# Designing a nanobody against trafficking protein particle complex subunit 2-like protein

The target, from Rhabditida: MVISVAIITKESSPLYLNVSEKESSREFDIQMFIYCSLDIVDEKVFGANKTLELYLGPLISDQNFKSFGYVTSTNVKMIIVTEVGDISLKDQDIRSMFKRLHSAYCNSLSNPFYVPGQLIKSKVLDETVKEIFAT

The starting nanobody, numbered sequentially along its chain: QVQLQESGGGLVQAGGSLRLSCAASGSSSGARAHGWYRQAPGKQRELVAAIFKSGITIYANSVKGRFTISRDNAANTVYLQMNSLKPEDTAVYYCNVRSYTEGGHLKSYWGQGTQVTVSS

Here is the predicted structure of the unmutated complex.
């Protein structure tokens, strides 16, 4: 089950963070987990094992959570956090979620009232994330 | 393996200050985050502050502006500066390290805890 979605700048500032209602009591622990994952994103983007794909795959796991990564050509980092051991979520499901998330992110940037660097407030992004949580 | 030793707790009057220290020994090359948690009697353990390998810090809302987490890499020590202490800050404070293992898993290591008591 997907429990959190984050969009984070190349400077590691959050643009969007949503935690599933069921997991709201653990929001701080989930933020800790997301920030720990960012080191692995940098390693996959700049390290010896570079990828040409935007989708980075699994990043880290602990006894509760597992993270997956995706990075845009402008170095915006996207993180999806799932419960550990959810065998119903296949790699292709996670890839599809990132594709939808990336599209919704790009849509949010078309808003002429959006100020770059600020938290994103987007109905389309919120609805996309709701659908991801329901998957 | 990482071993953690907390120090600096004690009794202090409300409005006072304390500085907690967490000295780490053993290999810490895989460390991703250092944190301070606290547990008051009858309450669940809660995260107070964390500092990440990147230098980013996060704080619980109840301590923002009063507490500061910092790290001295040469001393292998993490600090929690606690100012403007309130009776509700009374708890056992635990140091935590989250370290990346060879299997791609993040593992938590905990200290023994140090008591902080804030009298009114």

All structures and binding outcomes here are computational predictions, not experimental measurements.

## CDR1 and CDR2 along the target helix

The first variant is I56T in CDR2, where the binder's isoleucine rests against the target's S12 and Y35. It ranks about level with the starting design, which remains the parent sequence. Threonine keeps Y35 but lets go of S12, suggesting that this contact contributes little.

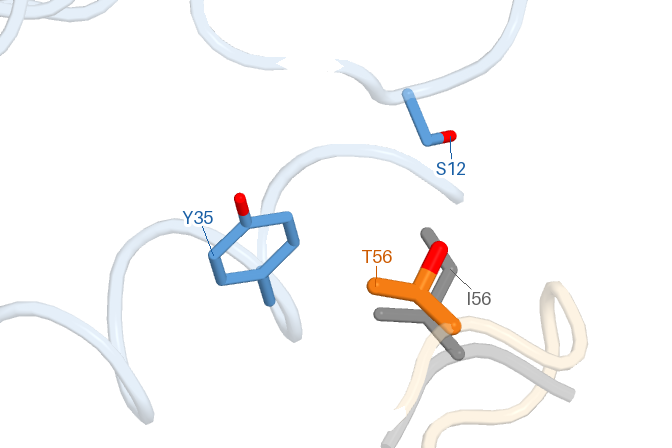
I56T beside the target's S12 and Y35, with the old side chain in gray, the new one in orange and target residues in blue. These views use one predicted model apiece and draw its polar contacts as dashes; the text follows the consensus of the predictions, so the two can differ.

R32L replaces a CDR1 arginine that lies against the target's C36 and D39 and forms a salt bridge with the latter. This variant ranks better and becomes the parent sequence. Leucine touches both residues without the charge pairing. An exposed salt bridge often earns little once its partners shed water, and a compact nonpolar side chain probably suits the surface around C36 better.

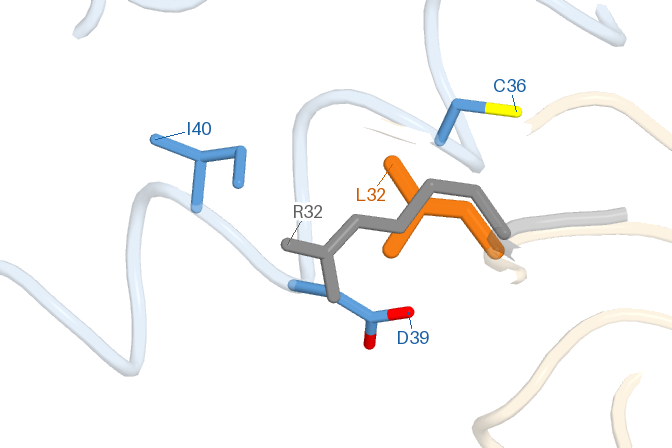
R32L with the target's C36, D39 and I40.

Next, L32H is paired with F52I in CDR2. The leucine contacts the target's C36 and D39, while the phenylalanine spans its M32, Y35 and C36. The result is a predicted loss, so neither is kept. H32 hydrogen-bonds to D39 but leaves C36, and I52 retains only Y35. New polar contacts elsewhere apparently fail to replace this nonpolar packing, though the cost cannot be assigned to either mutation.

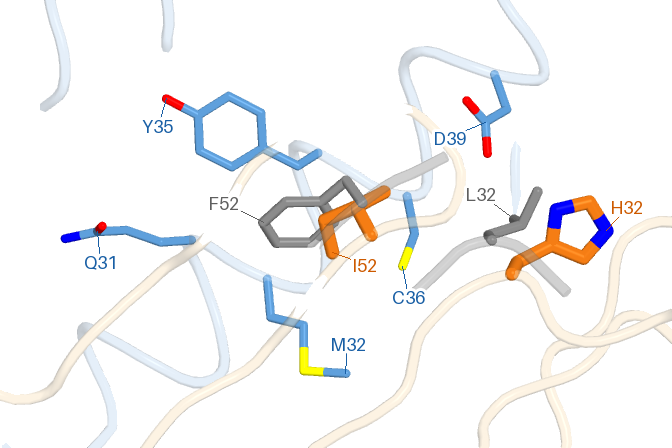
F52I and L32H with the target's Q31, M32, Y35, C36 and D39.

## CDR3 at the target strand and the neighboring helix

L106K changes a CDR3 residue with two roles: its side chain nestles against the target's F33, C36 and I60, and its backbone hydrogen-bonds to that of the target's S61. The variant ranks far worse and is dropped. Lysine preserves the backbone bond but lies against the target's D62 instead of the hydrophobic patch. Leaving that patch uncovered is the likely cost, since a charged amine is difficult to bury there.

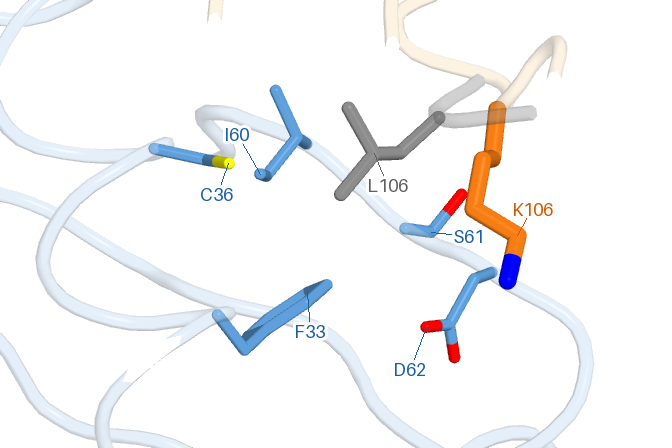
L106K with the target's F33, C36, I60, S61 and D62.

L106I alters the same leucine, together with R98Y. The binder's R98 forms a salt bridge with the target's D29 and lies along M32 and C36. The pair ranks worse, and the parent sequence stands. Tyrosine keeps the packing but cannot form the salt bridge, while isoleucine holds F33, I60 and the backbone bond but misses C36. Either the lost charge or the different branching could be responsible.

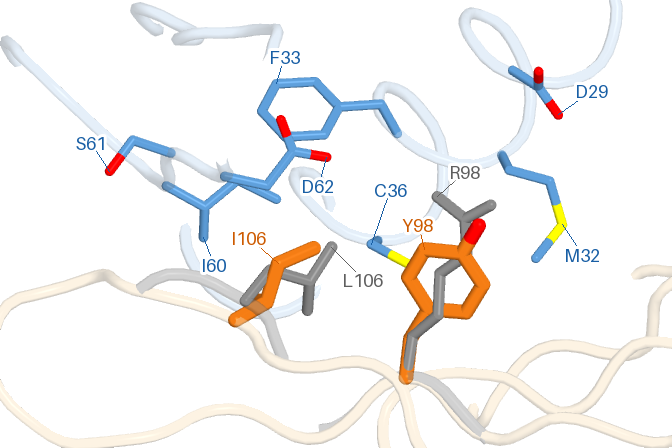
L106I and R98Y with the target's D29, M32, F33, C36, I60, S61 and D62.

Another variant combines A33I in CDR1 with H105Y in CDR3. The alanine only grazes the target's M32 and C36, and the histidine hydrogen-bonds to its S61. This brings a predicted loss and is set aside. Y105 leans on S61 without the hydrogen bond. I33 reaches M32 and C36, but the binder's A50 and R98 lose contact with M32, so the added bulk may simply displace its neighbors.

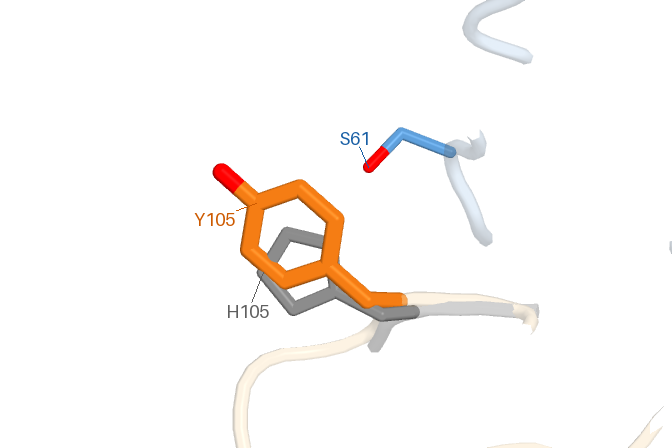
H105Y with the target's S61.

## The acidic stretch and the nonpolar patches beside it

G30N and K53R come together. The binder's G30 has no lasting contact with the target, and K53 lies against the target's D39. The variant ranks better, and both mutations enter the parent sequence. R53 stays on D39 and adds a salt bridge to the target's E43, plausibly because its long, broad guanidinium group reaches acidic partners more readily. N30 makes no stable contact, but an effect on loop shape cannot be excluded.

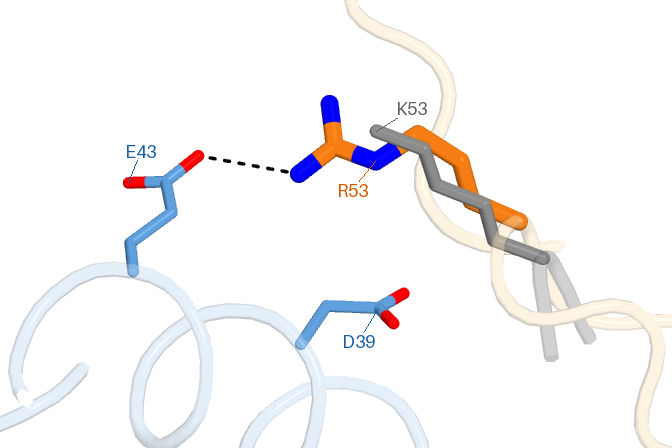
K53R with the target's D39 and E43.

L106S shortens the leucine that, in this parent sequence, touches the target's F33 and C36 and bonds to the S61 backbone. It ranks worse and is not retained. Serine keeps only the backbone bond. As with lysine, that bond survives while the hydrophobic contacts vanish, which suggests that the strand pairing needs a nonpolar side chain to support it.

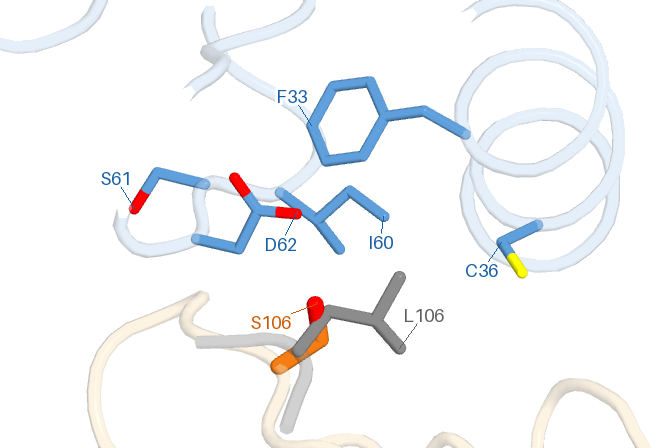
L106S with the target's F33, C36, I60, S61 and D62.

A33V and F52L act on one stretch of target helix, where the alanine brushes M32 and C36 and the phenylalanine covers both along with Y35. A predicted loss follows, leaving the parent sequence unchanged. V33 packs against M32 and C36, but L52 gives up M32 and the binder's L106 loses C36. Enlarging position 33 again coincides with neighbors losing contacts, although neither variant tests it alone.

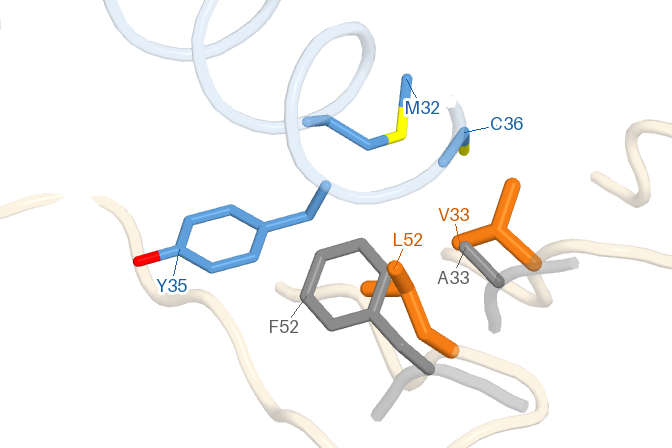
F52L and A33V with the target's M32, Y35 and C36.

S54W puts a large ring in place of a CDR2 serine that only skims the target's D39. The variant ranks worse and is discarded. Tryptophan hydrogen-bonds to D39 and lies against both it and the target's D42, so the contacts alone do not explain the result. One possibility is that shielding acidic groups from water costs more than the ring returns.

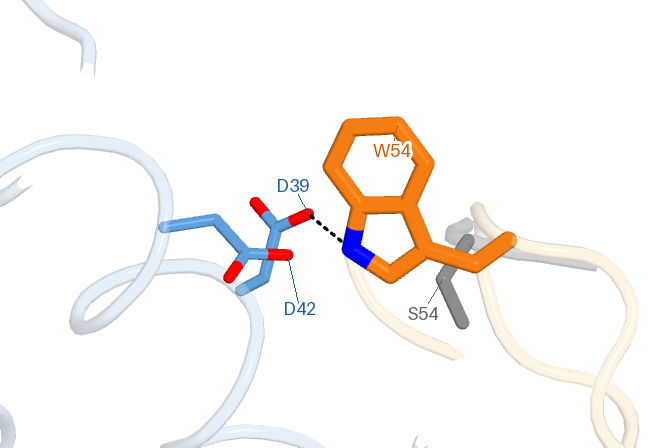
S54W with the target's D39 and D42.

## The edges of the interface

In CDR3, E102P replaces a glutamate with no persistent target contact, and H105R replaces the histidine that hydrogen-bonds to the target's S61. The ranking is essentially unchanged, so the parent sequence stays. P102 also makes no lasting contact, and R105 only brushes the target's S61, D62 and Q63. The histidine's hydrogen bond appears dispensable, unless the proline compensates for it.

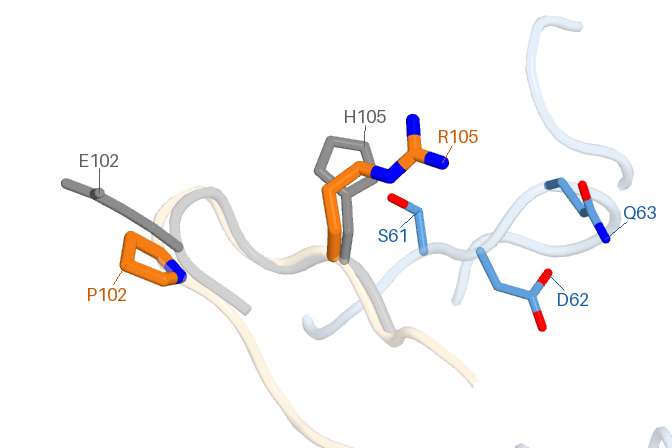
H105R and E102P with the target's S61, D62 and Q63.

S54N and I58L both fall in CDR2, where the serine sits at the fringe of the target's D39 and the isoleucine contacts its M32 and Y35. Together they give a predicted gain and are carried forward. N54 hydrogen-bonds to the target's S12, and L58 shifts to its Q31. A modest polar side chain may suit this edge better than tryptophan does, but the credit cannot be divided between the two mutations.

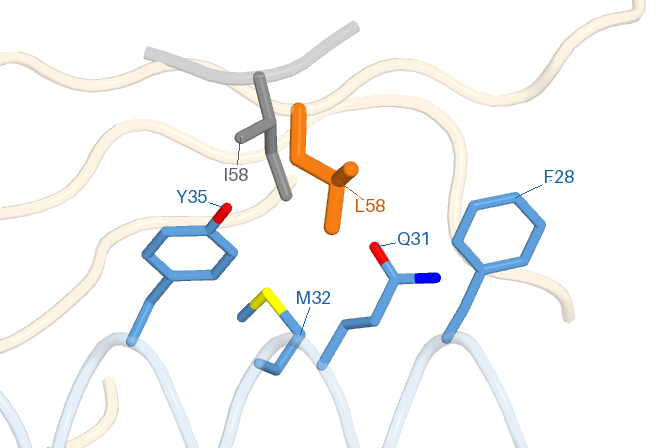
I58L with the target's F28, Q31, M32 and Y35.

## The helix face from M32 to I40

L32R restores the starting arginine, accompanied by R53Q. In the parent sequence, L32 touches the target's C36, D39 and I40, and R53 now makes its salt bridge with D39. This variant ranks far worse and is dropped. R32 takes over the salt bridge but covers neither C36 nor I40, and Q53 hardly reaches D39. Consistent with R32L, the charge seems better supplied from position 53, leaving position 32 free for nonpolar packing.

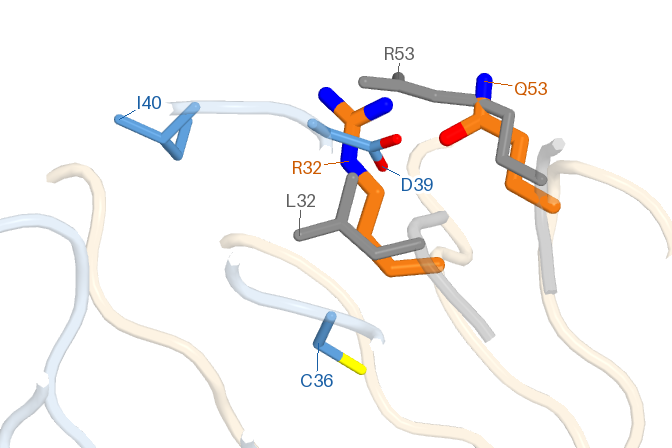
L32R and R53Q with the target's C36, D39 and I40.

L32Y changes that leucine again, this time with G104M at a CDR3 glycine whose backbone bonds to that of the target's S61. The predicted loss is large, and neither is adopted. Tyrosine touches the same residues as leucine, while methionine keeps the backbone bond and adds contact with the target's I40. The contacts offer no clear explanation. Two larger side chains may crowd I40, or the loop may need glycine's flexibility.

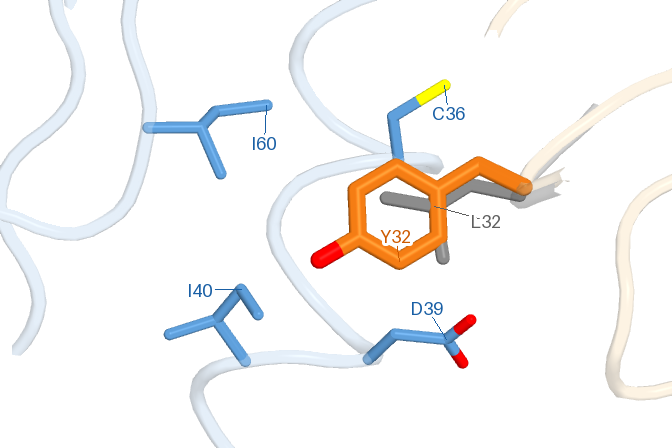
L32Y with the target's C36, D39, I40 and I60.

F52M and Y100L remove two binder rings, one lying on the target's M32, Y35 and C36, the other on its I40 and I60. The variant ranks about the same, so the parent sequence is kept. M52 holds M32 and Y35, and L100 holds I60, suggesting that neither ring is essential. Unlike isoleucine and leucine at position 52, methionine preserves contact with the target's M32, which may matter more than aromaticity.

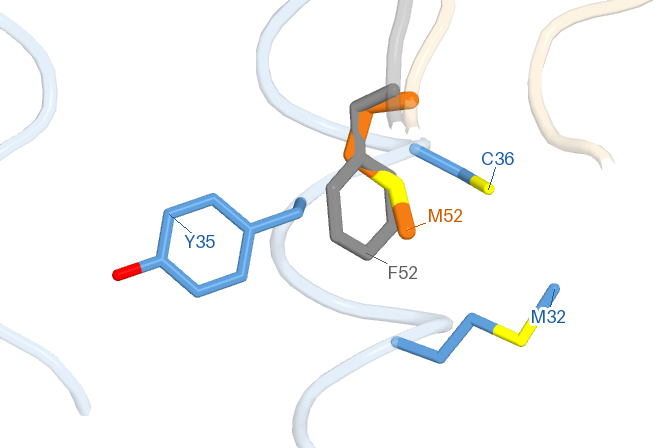
F52M with the target's M32, Y35 and C36.

## What the target asks of a binder

The best design is the parent sequence established by S54N and I58L, which also carries G30N, R32L and K53R. It ranks far better than the start, and its interface is predicted with confidence.

Its sequence: QVQLQESGGGLVQAGGSLRLSCAASGSSSNALAHGWYRQAPGKQRELVAAIFRNGITLYANSVKGRFTISRDNAANTVYLQMNSLKPEDTAVYYCNVRSYTEGGHLKSYWGQGTQVTVSS

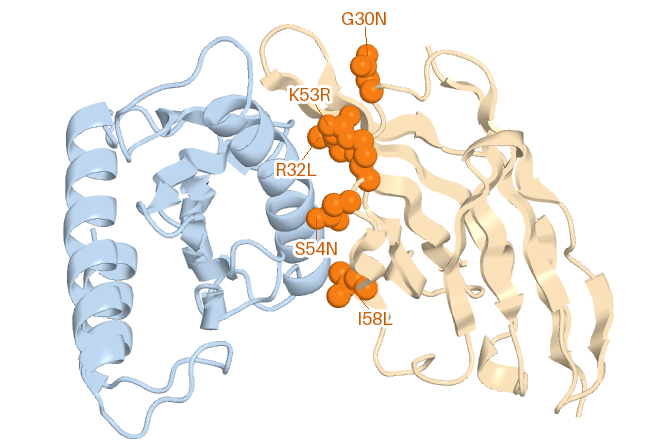
The final complex, with the target in pale blue, the binder in pale orange and side chains that differ from the start as orange spheres.

The predictions favor well-fitted nonpolar side chains over the target's helix and adjacent strand. Leucine at binder position 106 covers the target's F33, C36 and I60, and leucine at 32 covers C36, D39 and I40. Position 52 appears to need a side chain that reaches both M32 and Y35 on the target, as phenylalanine and methionine do. The binder's L47, A50 and Y100 extend this nonpolar surface.

Polar contacts surround that core. The backbones of binder G104 and L106 pair with the target's S61, while arginines at 53 and 98 meet its D39 and D29. Asparagine at 54 with leucine at 58 is favored as a pair, and positions 56, 102 and 105 look more tolerant.

The predictions argue against lysine or serine at 106, arginine at 32 and tryptophan at 54. Added bulk at 32, 33 or 104 is also suspect, though it is tested only in combinations. On this target, an extra salt bridge or hydrogen bond is not expected to make up for uncovering the hydrophobic core.